Student: The target is a histidine phosphatase family protein from Rhizobiaceae.

Target sequence: MQDSVVPAFQLLLLRHARSGWALPGQSDFDRALDDIGFAEAELTAQSAADHRIRPDLILCSTAVRCRQTAEPLYRAFGEDIDIRYLDTLYTGPTTVYADLVEAHASRPSLMIIGHNPMMEELFRRILGEERAAAALADGYPPAGMAVIDFAARPKAGTAWTATLSKFLVPAPEEAEKG

Starting minibinder: DDSDEALEELEAEFLATLPKVTAIFQSVLRRLRRRGRPEQAREVLKQFPYVVGRMFRRHRARRAAV

Predicted starting complex, target first:
Amino acid sequence: MQDSVVPAFQLLLLRHARSGWALPGQSDFDRALDDIGFAEAELTAQSAADHRIRPDLILCSTAVRCRQTAEPLYRAFGEDIDIRYLDTLYTGPTTVYADLVEAHASRPSLMIIGHNPMMEELFRRILGEERAAAALADGYPPAGMAVIDFAARPKAGTAWTATLSKFLVPAPEEAEKG
Amino acid sequence: DDSDEALEELEAEFLATLPKVTAIFQSVLRRLRRRGRPEQAREVLKQFPYVVGRMFRRHRARRAAV
């Protein structure tokens, strides 16, 4: 019955889940999630599905920790979910992230899975410092998913009109607050 | 000595981590069962022994590196 408001475009920003220390000889690219990170990635993915969030397209950094964070999304959204892996989300600055949002704004929704500081910088750029600071008291958490609704599709050279609809963080059910 | 302290810290971390991972998986499974998603619950349940097994292997490797 209920789902009466549909934005023109929805952006989902997912920071990779908690990662461990690099093993001796391991590159940063290969650094994996730690054990908590694997579990929390699963929880965030299921939380998104519980809120009926299913992005039309997912763009994910090629870093191992980002690929591992994306894996639960196949379970939460179905094996046919469109996940594309982009090196530029690993190597590139925040402007690459913003360009990808604009490039895919004709879709109903887009998820980006990536890294700080780019995730936090993009979040602040979209919502403005005051709203972003209110939402990010302790920084952008690992496995945190911001759900950002756009009343008008974002375009280059114009102010983006966006609202933070939800910020999903991985917490066990008995520890969650409504 | 310093290596004994490092090993004790690793054991404490492991023992603190296992119940957190367990609680997270329990929360995920409860959510899926409440929403009538038995196939997804089975797929997630299959991941739990893999994650726990990985935790033990990583713990053993970290101890050896001390």
């Amino acid at each position: 019955m209920q789902d009466s408001v549909v934005p023109a475009f929805q952006l989902l920003l997912l920071r990779h889940a908690r990662s461990g220390w690099a093993l001796p000889g391991q590159s940063d690219f290969d650094r994996a999630l730690d054990d908590i990170g694997f579990a929390e990635a699963e929880l965030t993915a299921q939380s998104a599905a519980d809120h009926r969030i299913r992005p039309d397209l997912i763009l994910c950094s090629t870093a191992v920790r980002c690929r591992q964070t994306a894996e639960p999304l196949y379970r939460a959204f179905g094996e046919d979910i469109d996940i594309r892996y982009l090196d530029t989300l690993y190597t590139g600055p925040t402007t690459v992230y913003a360009d990808l949002v604009e490039a895919h704004a004709s879709r109903p929704s887009l998820m980006i899975i990536g890294h700080n500081p780019m995730m936090e910088e993009l979040f602040r750029r979209i919502l403005g410092e005051e709203r972003a600071a209110a939402a990010l008291a302790d920084g952008y958490p690992p496995a945190g998913m911001a759900v950002i609704d756009f009343a008008a599709r974002p375009k280059a050279g114009t102010a983006w009109t966006a609202t933070l609809s939800k910020f999903l963080v991985p917490a066990p059910e008995e520890a969650e607050k409504g | 000595d310093d290596s004994d302290e490092a090993l004790e810290e690793l054991e404490a971390e492991f023992l603190a981590t296992l119940p957190k991972v367990t609680a997270i998986f329990q929360s995920v499974l409860r959510r899926l069962r409440r929403r009538g998603r038995p196939e997804q619950a089975r797929e997630v349940l299959k991941q739990f022994p893999y994650v726990v097994g990985r935790m033990f292997r990583r713990h053993r490797a970290r101890r050896a590196a001390v």

All structures and binding effects here come from computation, not measurement.

What does T17S/V21A do? Binder T17 touches target I36, and V21 touches target D35 and I36.

Tutor: It ranks worse than the start. The mutant cannot be placed reliably, so its contacts are unknown. Trimming both side chains may remove useful packing around target I36.

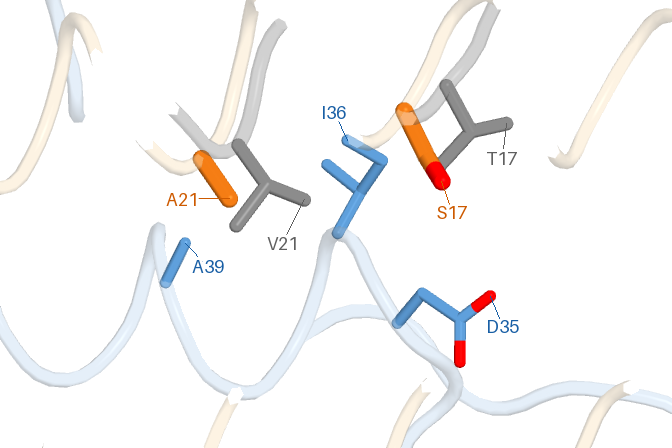
Binder T17S/V21A near target D35, I36 and A39, with old side chains gray, new ones orange and target residues blue. Only one of the repeated predictions is pictured each time, with dashes for its possible hydrogen bonds; the text counts only contacts that most of the models share.

Student: What about E8A/K20Y? Binder E8 has no stable contact, while K20 rests on target I36.

Tutor: This is predicted to improve binding and becomes the current lead. Binder A8 makes no lasting contact, but Y20 packs against target I36, E40 and P172 and hydrogen-bonds to E40. Binder A23 and I24 also gain target P172. The tyrosine's ring and hydroxyl probably explain the gain, though neither substitution is tested alone.

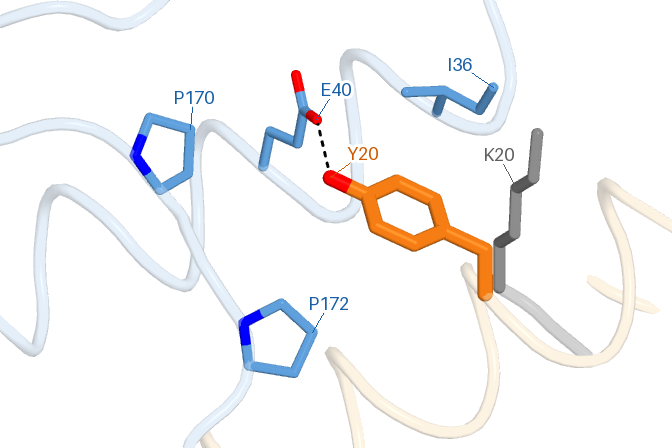
Binder K20Y near target I36, E40, P170 and P172.

Student: And Y20F/R31A? Binder Y20 has those contacts, and R31 lies against target L43, S47 and D50, forming a salt bridge with D50.

Tutor: Predicted affinity is far lower than the current lead's, with no dependable pose. Losing both the hydroxyl and the positive charge may remove two polar anchors, but their effects cannot be separated.

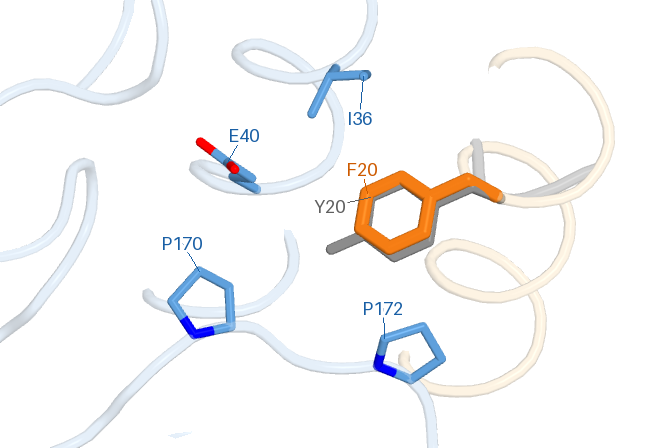
Binder Y20F near target I36, E40, P170 and P172.

Student: How does Y20E fare alone, replacing the ring that meets target I36, E40 and P172?

Tutor: It ranks far worse. Binder E20 keeps only target I36, and binder A23 loses target P172. Glutamate offers less packing surface and is probably repelled by target E40.

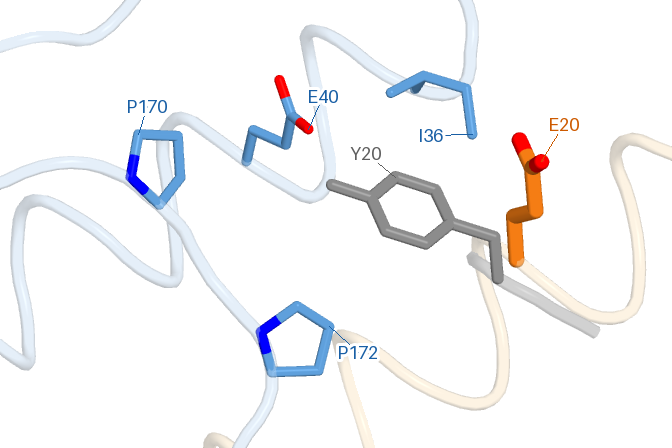
Binder Y20E near target I36, E40, P170 and P172.

Student: Binder F25 sits against target A39. What happens with F25D?

Tutor: It is predicted to impair binding severely. No reliable arrangement emerges, but a carboxylate is plausibly a poor partner for alanine's nonpolar methyl group.

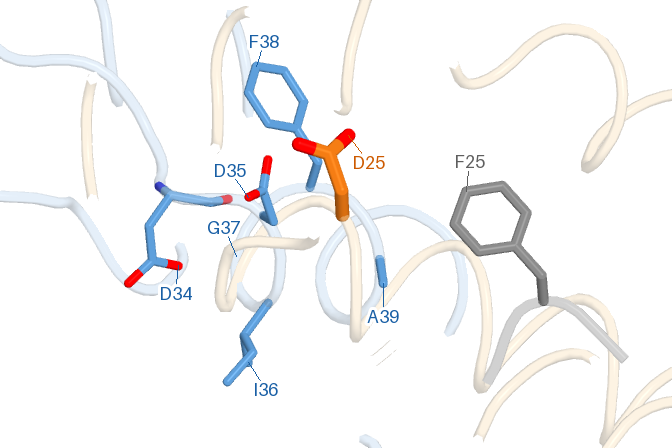
Binder F25D laid onto the current lead's pose, near target D35, F38 and A39.

Student: And I24M/M55K? Binder I24 touches target A39, L43 and P172, and M55 touches target D35.

Tutor: This mutant ranks far worse, and its placement is uncertain. Flexible methionine may fit that nonpolar patch less well than isoleucine, although the lysine could equally be responsible.

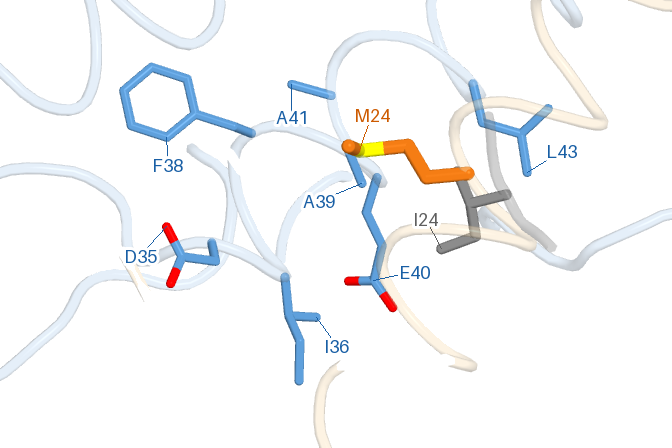
Binder I24M laid onto the current lead's pose, near target A39, E40 and L43.

Student: What about R35L? Binder R35 hydrogen-bonds to target Q46, contacts A49 and D50, and forms a salt bridge with D50.

Tutor: Predicted affinity is much lower. There is no trustworthy pose to inspect, but leucine can make neither polar interaction, which likely matters.

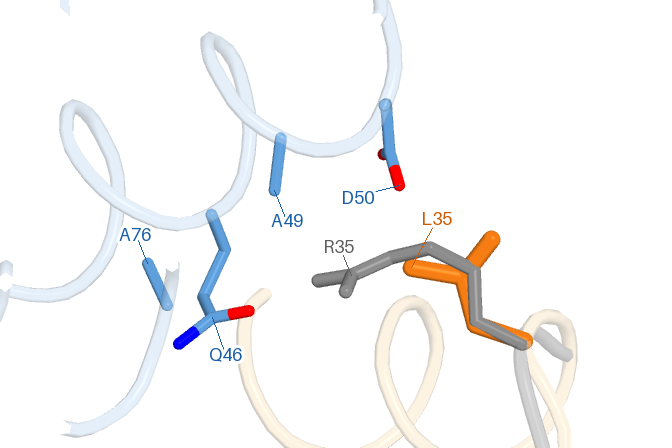
Binder R35L laid onto the current lead's pose, near target Q46, A49 and D50.

Student: And A23E/R54K? Binder A23 touches target P172, while R54 pairs with target D35 and leans on F38.

Tutor: It ranks about the same, so the current lead stays. Binder E23 still touches target P172, and K54 keeps the salt bridge to target D35 without the F38 contact. Those preserved interactions may be enough.

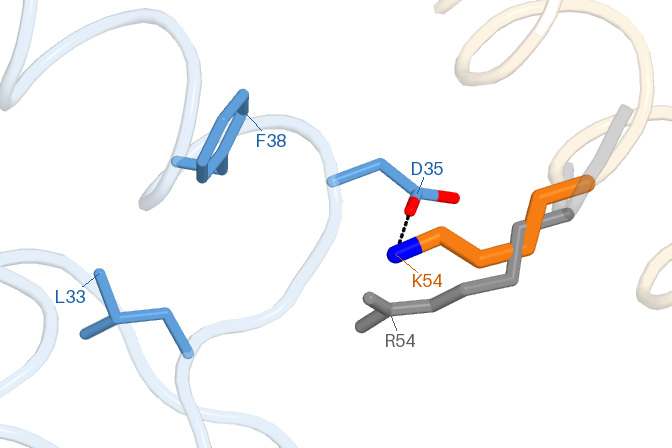
Binder R54K near target L33, D35 and F38.

Student: What does L32M/R35K do? Binder L32 touches target Q46, and R35 engages target Q46, A49 and D50.

Tutor: It ranks far worse and yields no convincing pose. Lysine keeps the charge, so arginine's reach and hydrogen-bonding geometry may matter, but the methionine could also be at fault.

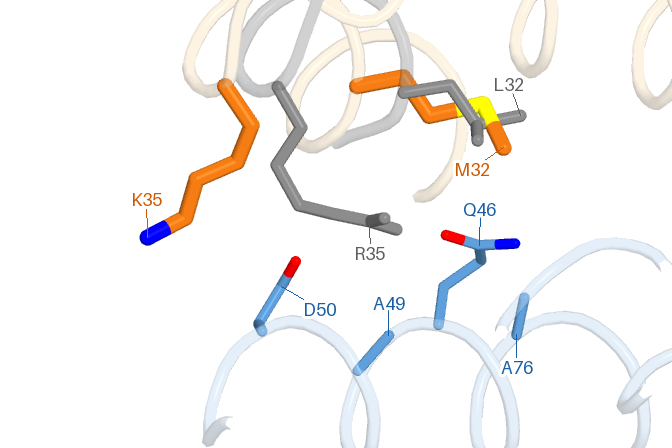
Binder L32M/R35K near target Q46, A49 and D50.

Student: How about I24Y alone, where the isoleucine meets target A39, L43 and P172?

Tutor: It is predicted to impair binding greatly. The new contacts cannot be established, but tyrosine may be too bulky or polar for that patch.

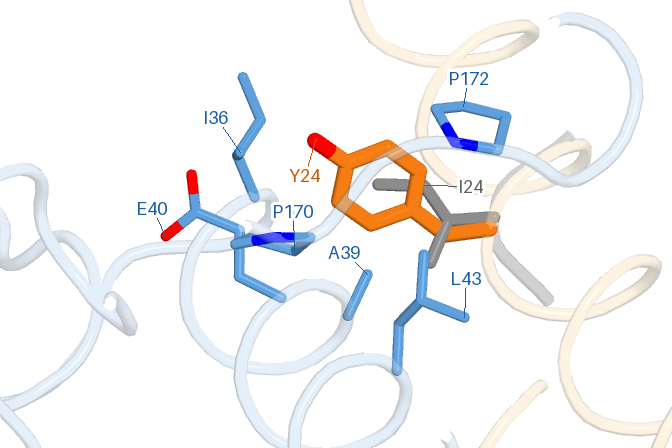
Binder I24Y near target A39, E40, L43 and P172.

Student: And V21F/E43A? In the current lead, V21 touches target I36 and A39, and E43 touches target R75.

Tutor: Predicted affinity is far lower, with no settled pose. Phenylalanine may crowd the target helix, and alanine removes a negative charge near target R75; either could contribute.

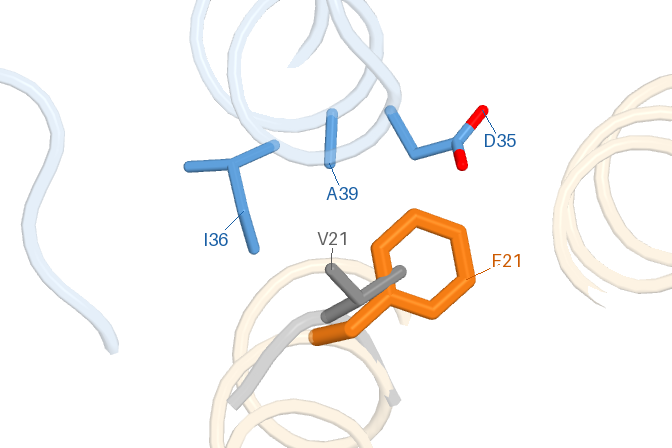
Binder V21F near target D35, I36 and A39.

Student: What about R35N/E43K? Binder R35 bonds with target Q46 and D50, while E43 lies against target R75.

Tutor: It ranks worse. Binder N35 hydrogen-bonds to target D50 but lacks the salt bridge and the Q46 bond. Binder K43 only grazes target R75, perhaps because like charges repel. A new contact between binder S27 and target E173 apparently does not compensate.

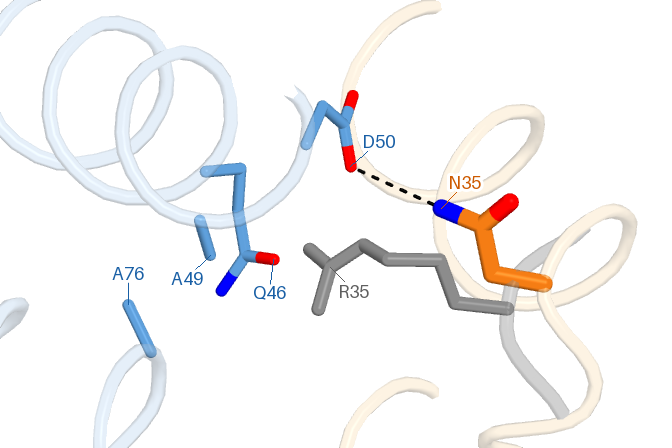
Binder R35N near target Q46, A49 and D50.

Student: Binder Q40 just brushes target R75. What does Q40Y do?

Tutor: Predicted affinity is much higher, and this mutant becomes the current lead. Binder Y40 packs against target R75, and salt bridges appear from binder E43 to target R75 and from binder R34 to target D50. Some packing is lost, including binder Y20 against target I36. An aromatic face suits arginine's flat, charged group and may hold it in place for the glutamate.

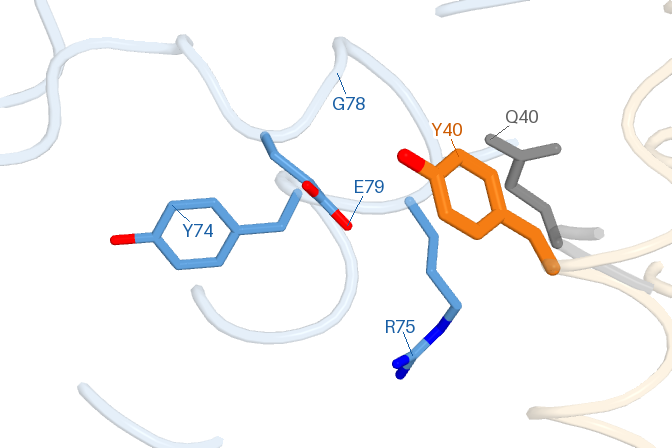
Binder Q40Y near target Y74, R75, G78 and E79.

Student: And F25Y/R54F? Binder F25 touches target A39, and R54 forms a salt bridge with target D35.

Tutor: The pair ranks better and is carried into the current lead. Binder Y25 keeps target A39, while F54 trades the salt bridge for packing against target D34 and D35. Binder V21 gains target A39 and binder V51 gains target F38, although binder R58 approaches the like-charged target R18. Better packing may outweigh the electrostatic costs, but neither substitution can take the credit alone.

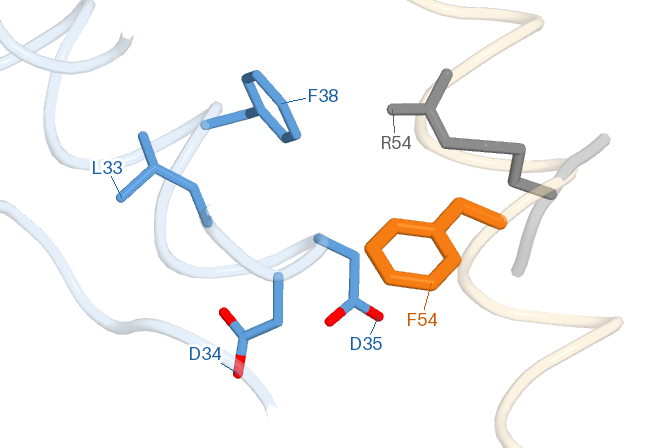
Binder R54F near target L33, D34, D35 and F38.

Student: What about Y40R/E43L? Binder Y40 rests on target R75, and E43 forms a salt bridge with it.

Tutor: This is predicted to impair binding. Binder R40 hydrogen-bonds to the backbone of target A76 and F77 and packs against F77, while L43 touches target R75 without pairing charges. These contacts probably fail to replace the ring and carboxylate around that arginine.

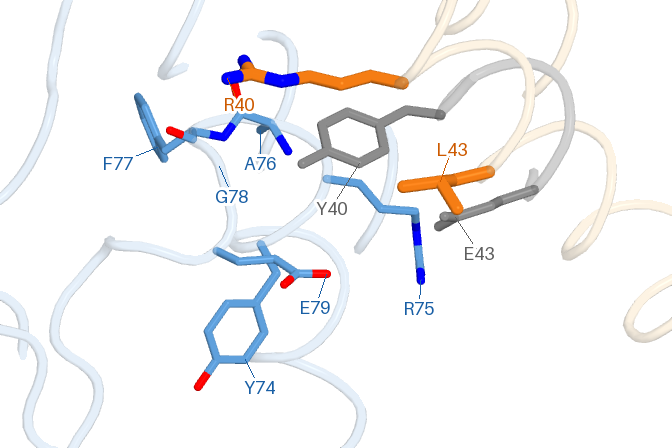
Binder Y40R/E43L near target R75, A76 and F77.

Student: Which design ranks best overall?

Tutor: The one carrying E8A/K20Y/F25Y/Q40Y/R54F. Its predicted affinity is far higher than the starting design's, and its interface is modelled with confidence.

Final sequence: DDSDEALAELEAEFLATLPYVTAIYQSVLRRLRRRGRPEYAREVLKQFPYVVGFMFRRHRARRAAV

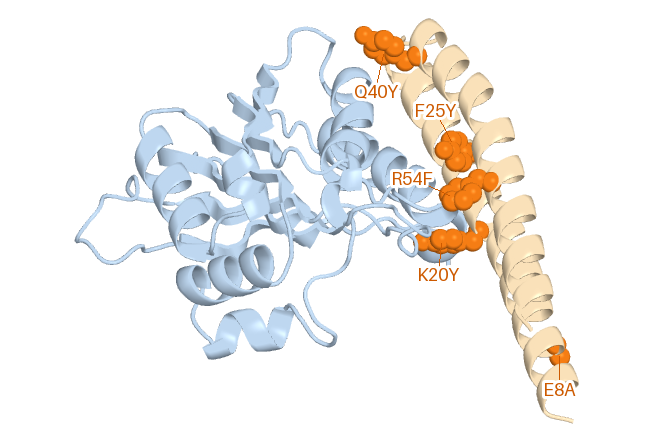
The final complex, with the target pale blue, the binder pale orange and side chains that differ from the start as orange spheres.

Student: So what does this target want from a binder?

Tutor: On the binder's first helix, the predictions favor compact nonpolar V21 and I24 against the patch formed by target I36, A39, L43 and P172. Beside them, they favor an aromatic ring at binder position 25 and a tyrosine at 20 that reaches target E40. Further along, binder V28 and L32 lie against target Q46, and binder R31 and R35 pair with target D50.

On the second helix, they favor binder Y40 and E43 together around target R75. Binder position 54 seems more tolerant, accepting lysine or phenylalanine near target D35 in the combinations tried.

The clearest things to avoid on the binder are acidic side chains at 20 or 25, tyrosine at 24 and leucine at 35. The predictions also disfavor resizing V21, replacing R31 or E43, and swapping R35 for lysine or asparagine, though that evidence comes only from paired substitutions.